# Fitting a minibinder to FAD-dependent thymidylate synthase

A phenylalanine at the end of a helix is the landmark of this site on FAD-dependent thymidylate synthase, our target. Both helices of a 65-residue minibinder meet around its ring.

Target sequence: MSESQIKVEYVDHMGSDLSVVNAARVSFGKKHEEFDEVKDAKLIKYLASHKHISPFGHCFASFHVKAPVFVARQLVKHKFLRWNEISRRYVDDEPEFYVPDEWRGRSPDKKQGSEGEVAYDYDKYLLHADQRPGYGIDRVCLEEYKDMLAAGICPEQARMVLPQSMMTEWYWSGSLDAFSDMCNLRCKPDTQLESQLVANQIDEKMSELFPISWKNLRKN

Starting binder: GKEELVERKLKELDRQSKQYQKNFVQSTKKNGYRGKEIENAKKFAKELADDIAEEYRKEILKILE

Backbone model:
Amino acid sequence: MSESQIKVEYVDHMGSDLSVVNAARVSFGKKHEEFDEVKDAKLIKYLASHKHISPFGHCFASFHVKAPVFVARQLVKHKFLRWNEISRRYVDDEPEFYVPDEWRGRSPDKKQGSEGEVAYDYDKYLLHADQRPGYGIDRVCLEEYKDMLAAGICPEQARMVLPQSMMTEWYWSGSLDAFSDMCNLRCKPDTQLESQLVANQIDEKMSELFPISWKNLRKN
Amino acid sequence: GKEELVERKLKELDRQSKQYQKNFVQSTKKNGYRGKEIENAKKFAKELADDIAEEYRKEILKILE
Repeated sequence: MSESQIKVEYVDHMGSDLSVVNAARVSFGKKHEEFDEVKDAKLIKYLASHKHISPFGHCFASFHVKAPVFVARQLVKHKFLRWNEISRRYVDDEPEFYVPDEWRGRSPDKKQGSEGEVAYDYDKYLLHADQRPGYGIDRVCLEEYKDMLAAGICPEQARMVLPQSMMTEWYWSGSLDAFSDMCNLRCKPDTQLESQLVANQIDEKMSELFPISWKNLRKN
Repeated sequence: GKEELVERKLKELDRQSKQYQKNFVQSTKKNGYRGKEIENAKKFAKELADDIAEEYRKEILKILE
């Protein structure tokens, strides 16, 4: 299942809805010890709706993401999020590959790239004469990679034959407002589905960690 | 005496409250809001500052006890 292949694991966070309130009040007001569901929620709503973003920058979260390279290439572009990705320059651990549940057709709307389902025989390759077909191009690439390593080619060069469907992993860390900007873009229905799968998992967890702040920062 | 100390603290509190309101409205302007939204920001900033100031006022007045 595509959802089981593309995973987001919560690592840690700092702060709460109360932290946002206290940051906004610090130049003048006393810290609140407990969240006031009326007054403090009203303050958070006003801050978010009027782009007083600084208080939200005092909350942070970290996630461990596993997704294919073509998703990582899109998501790495998000500003103000820290990105530490695994490297295959020096290691040759066997890679995993993403295979979607379905192939999507081209969208007649020029806004986004896909619509509908297309039948495609992806698993058409035969690796050995005594096996029946049942392998995608990713497995062919993997066997070539293994052959290159066995021939003594270094991992930093041999990795060039691995496809964009190869799974990669990264730590993704940043502020509450930075993640909300990412989710405001990538949770949209017209965003590439595989990127949505990452963003939706972060969206769900952030709404649990910062329920009032996240609700008001997110655009639906 | 105590009355003079309290008076000084209350005057400083009023000054800080007005400065907080000014900074809040200025930040709203820098975020690109104009006209009616600035008037709404002034009203909201005053309500927020008054709420904060009341917490301090209660503590300051305890000096007279």

All structures and outcomes here are computed predictions rather than measurements, and real binding may differ. Each step makes substitutions in the binder and compares the variant with the best design so far.

## Step 1: Q16A and T28D

Problem: In helix 1, Q16 rests against target F28 and T28 hydrogen-bonds to target H52. Is Q16A with T28D affinity-enhancing, affinity-reducing or affinity-neutral?

Solution: Affinity-reducing, as predicted, so the start stays. No reliable binding arrangement emerges, and either substitution could be responsible.

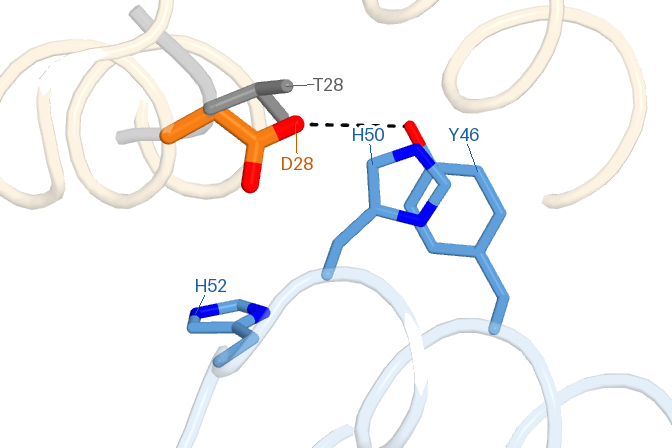
T28D beside target Y46, H50 and H52, with the old side chain gray, the new one orange and target residues blue. The close-ups each come from a single predicted structure, whose polar contacts are dashed; the discussion ignores those that don't recur across predictions.

## Step 2: F44L

Problem: F44, in helix 2, nestles against target K42, L43 and Y46. What happens if we introduce F44L?

Solution: Predicted binding decreases sharply, so F44 stays. The binder's placement becomes uncertain. Leucine is hydrophobic too, but probably cannot cover the same surface as the ring.

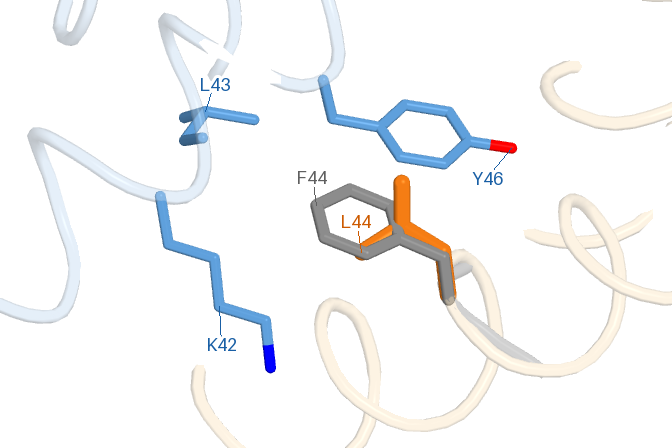
F44L laid onto the earlier pose, beside target K42, L43 and Y46.

## Step 3: Y33R

Problem: Loop residue Y33 hydrogen-bonds to the backbone of target S49 and leans on target H50. Would you classify Y33R as enhancing, reducing or neutral?

Solution: It reduces predicted affinity and is dropped. No dependable pose results; flexible, positive arginine may be a poor replacement for a ring against histidine.

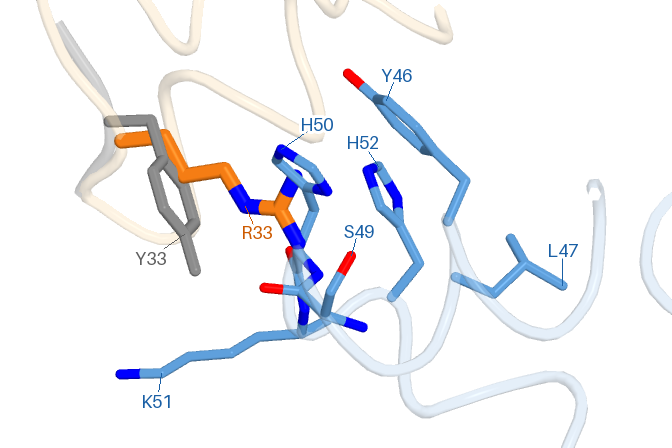
Y33R laid onto the earlier pose, near target S49, H50 and K51.

## Step 4: Q16G

Problem: Q16 lies against target F28 from helix 1. Would Q16G be a step backward?

Solution: Yes, modelled binding worsens, and Q16 stays. The pose is unresolved. Glycine removes the side chain and tends to loosen helices, either of which could matter.

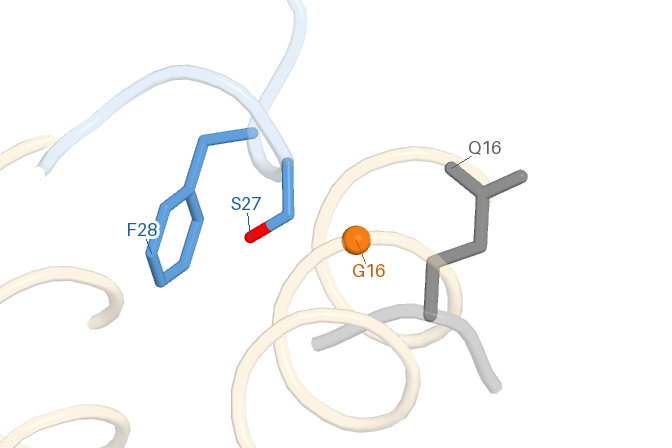
Q16G beside target S27 and F28.

## Step 5: E55Y

Problem: E55, in helix 2, forms a salt bridge with target R25. Does E55Y enhance, reduce or preserve affinity?

Solution: It reduces expected affinity and is discarded. Without a trustworthy pose, we can only suspect the lost charge pairing or tyrosine's bulk.

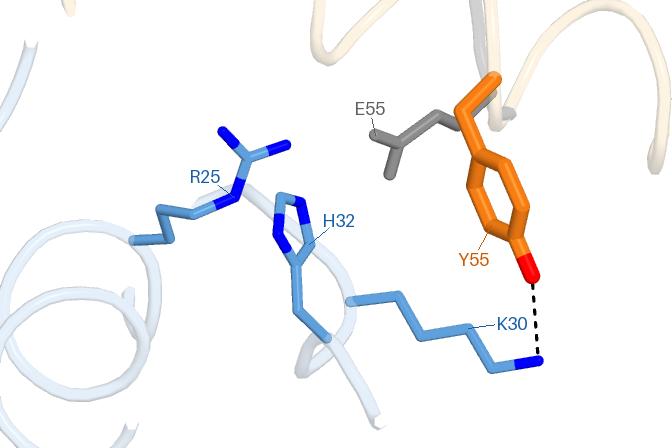
E55Y beside target R25, K30 and H32.

## Step 6: A41I

Problem: A41, in helix 2, only grazes target Y46. What does A41I do to binding?

Solution: Predicted binding decreases, so alanine stays. The variant finds no convincing position, perhaps because branched isoleucine crowds its neighbours.

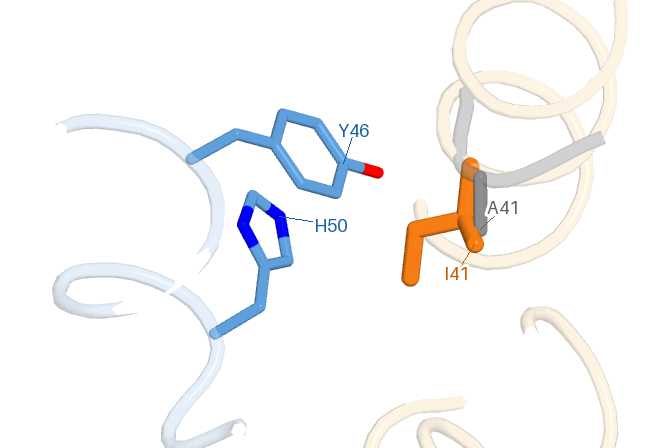
A41I beside target Y46 and H50.

## Step 7: F24I and N40Y

Problem: F24, in helix 1, contacts target Y46 and H52, while N40, in helix 2, hardly reaches that Y46. Is F24I with N40Y enhancing, reducing or neutral?

Solution: Affinity-enhancing in the prediction, and both carry forward. I24 still touches target Y46, Y40 lies against target Y46 and H50, and binder T28 gains contacts with both. Binder L48 loses its packing against target L43. The added ring plausibly helps, but neither substitution is tested alone.

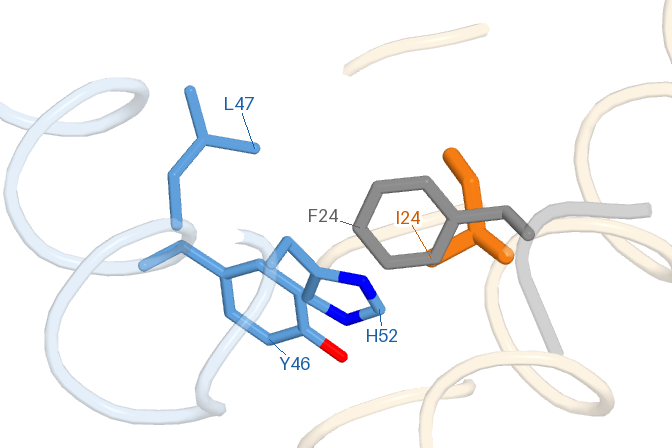
F24I beside target Y46, L47 and H52.

## Step 8: I24H

Problem: I24 now sits against target Y46 from helix 1. Would I24H set the binder back?

Solution: Yes, predicted binding worsens greatly, and I24 stays. No clear pose remains. Phenylalanine and isoleucine both allow packing here, which suggests histidine is too polar.

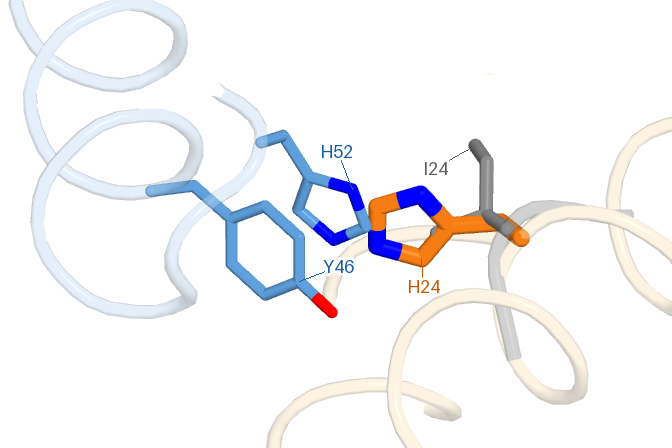
I24H laid onto the earlier pose, beside target Y46 and H52.

## Step 9: I52F

Problem: I52, in helix 2, touches target R25, F28 and G29. How would you categorise I52F?

Solution: Affinity-reducing, as modelled, so I52 stays. F52 touches the same residues. Binder L48 regains target L43, while binder E37 loses a hydrogen bond to target H50. The larger ring may shift the helix.

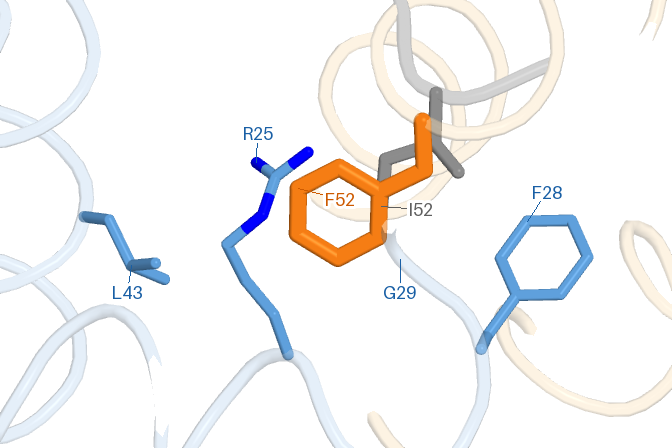
I52F beside target R25, F28, G29 and L43.

## Step 10: F44L

Problem: With I24 and Y40 in place, F44 still meets target K42, L43 and Y46 from helix 2. What happens with F44L now?

Solution: Predicted binding again decreases sharply, and F44 stays. The pose is unreliable, and binder Y40 apparently cannot compensate for the missing ring.

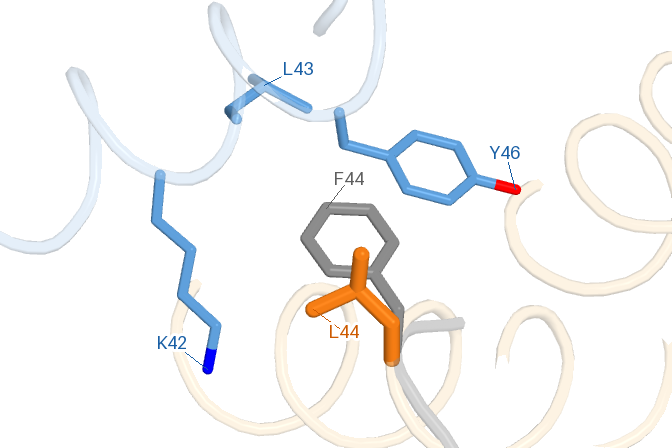
F44L beside target K42, L43 and Y46.

## Step 11: F44L and Y56N

Problem: Further along helix 2, Y56 covers target F28, G29 and K30 and hydrogen-bonds to that F28's backbone. How would you classify Y56N combined with F44L?

Solution: Strongly affinity-reducing in the prediction, so both are dropped. No credible arrangement emerges. F44L alone is already very costly, leaving the effect of Y56N unknown.

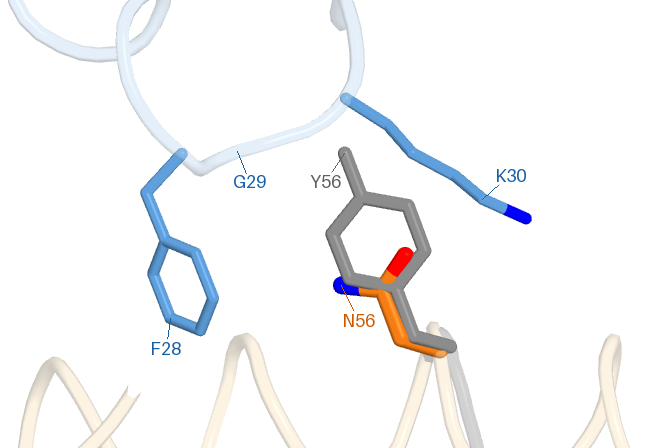
Y56N laid onto the earlier pose, beside target F28, G29 and K30.

## Step 12: S27Q

Problem: Binder S27, in helix 1, hydrogen-bonds to target H52. Would S27Q be a step backward?

Solution: No, a predicted step forward, and Q27 is kept. It lies against target H52 instead of hydrogen-bonding to it, and its longer side chain probably covers more of the ring.

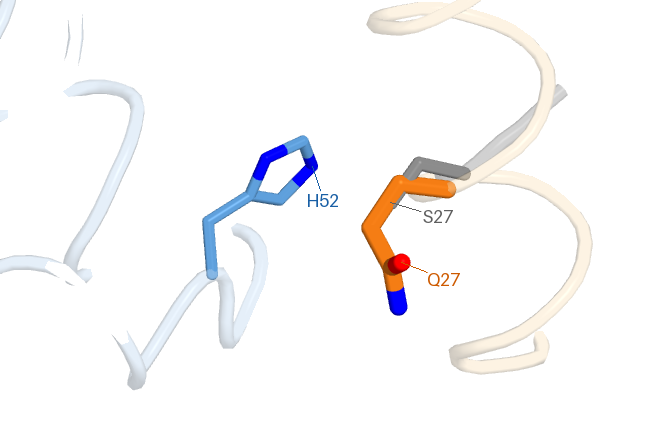
S27Q beside target H52.

## Step 13: L48D

Problem: L48, in helix 2, now only brushes target R25 and L43. Is L48D affinity-enhancing, affinity-reducing or affinity-neutral?

Solution: Affinity-enhancing, as computed, and it carries forward. D48 forms a salt bridge with target R25, probably a better use of the position than a loosely placed leucine. Elsewhere, binder Q16 and N23 engage target S27, binder Y20 trades a hydrogen bond to target A24's backbone for packing against target R25, and binder T28 and I52 lose some packing.

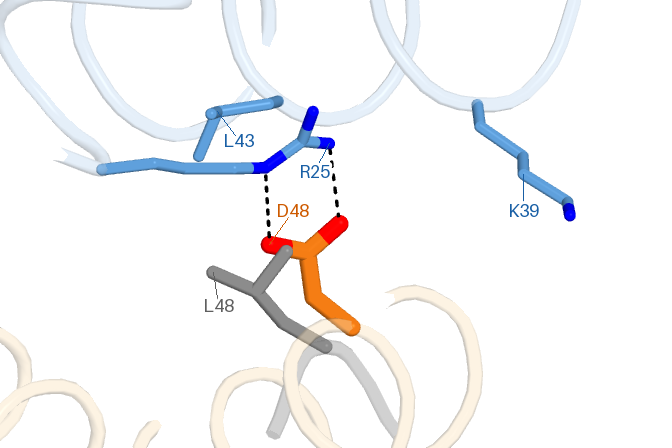
L48D beside target R25, K39 and L43.

## Step 14: E55M

Problem: E55, in helix 2, now hydrogen-bonds to target H32 and pairs with target K39, but sits near the target's negative D36. What happens if we introduce E55M?

Solution: Predicted binding stays about level, and E55 remains. M55 scarcely reaches target H32, and binder Y56 loses a hydrogen bond to target K30's backbone. Relief from charge repulsion may offset these losses.

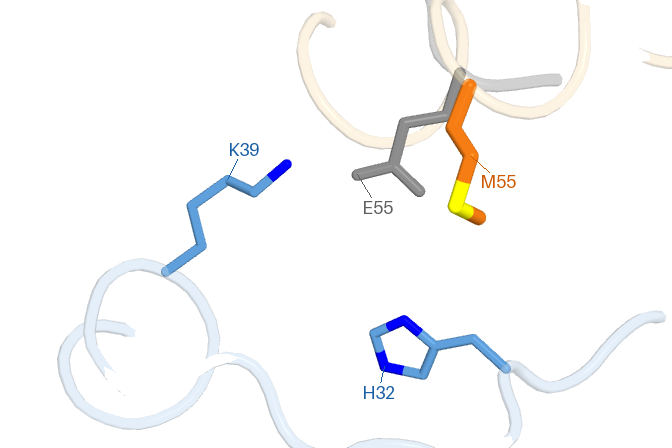
E55M beside target H32 and K39.

## Step 15: E37R and Y40M

Problem: In helix 2, E37 hydrogen-bonds to target H50, and Y40 covers target Y46 and H50. Is E37R with Y40M enhancing, reducing or neutral?

Solution: The pair reduces predicted affinity and is dropped. R37 only skims target H50, and M40 makes no consistent contact. Either loss could explain the decline.

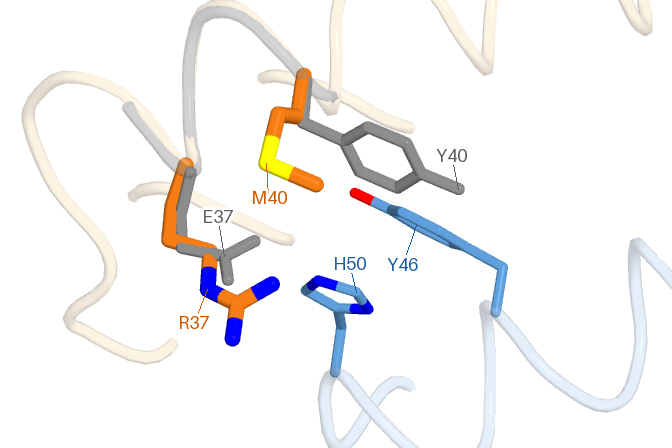
Y40M and E37R beside target Y46 and H50.

## Step 16: E55D

Problem: E55 still reaches target H32 and K39 from helix 2, near target D36. Would E55D be a step backward?

Solution: No, predicted binding roughly stands still, and E55 remains. The shorter D55 keeps the salt bridge to target K39 but sheds both the hydrogen bond and the close like charge, changes that may cancel.

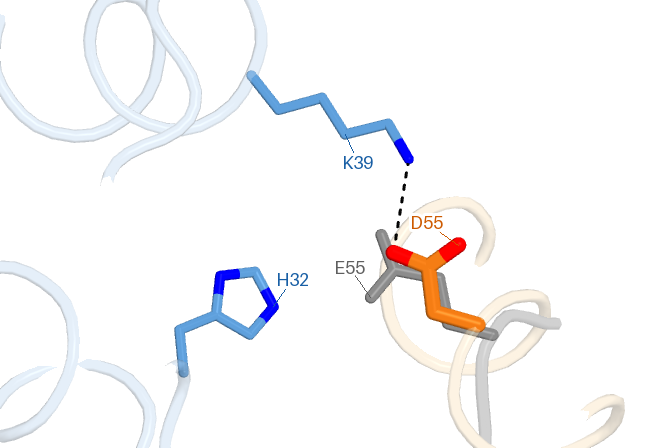
E55D beside target H32 and K39.

## What this target wants

The best design overall carries F24I, S27Q, N40Y and L48D, and is predicted to bind far better than the start, with a confidently modelled interface.

Final binder: GKEELVERKLKELDRQSKQYQKNIVQQTKKNGYRGKEIEYAKKFAKEDADDIAEEYRKEILKILE

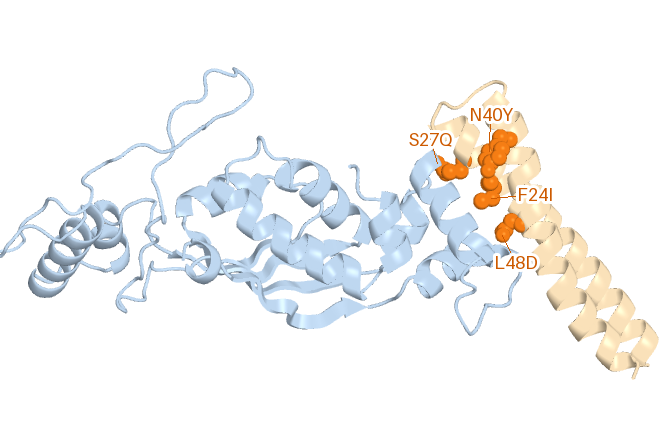
The final complex, with the target pale blue, the binder pale orange and side chains that differ from the start as orange spheres.

Around target Y46, H50 and H52, the predictions favor a binder with aromatic F44 and Y33, the combination of nonpolar I24 and aromatic Y40, a small A41 and the longer Q27. Binder T28, N31 and E37 add hydrogen bonds.

Target F28 is surrounded by binder L13, Q16, S17, Y20, I52 and Y56. Nearby, the predictions favor an acidic side chain at binder position 48, facing target R25. Binder position 55 accepts glutamate, aspartate or methionine about equally in the final setting.

In the binder, the predictions argue most strongly against leucine at 44 and histidine at 24. They also disfavor glycine at 16, arginine at 33, and the bulkier side chains tried at 41 and 52, along with tyrosine at 55 in the starting design.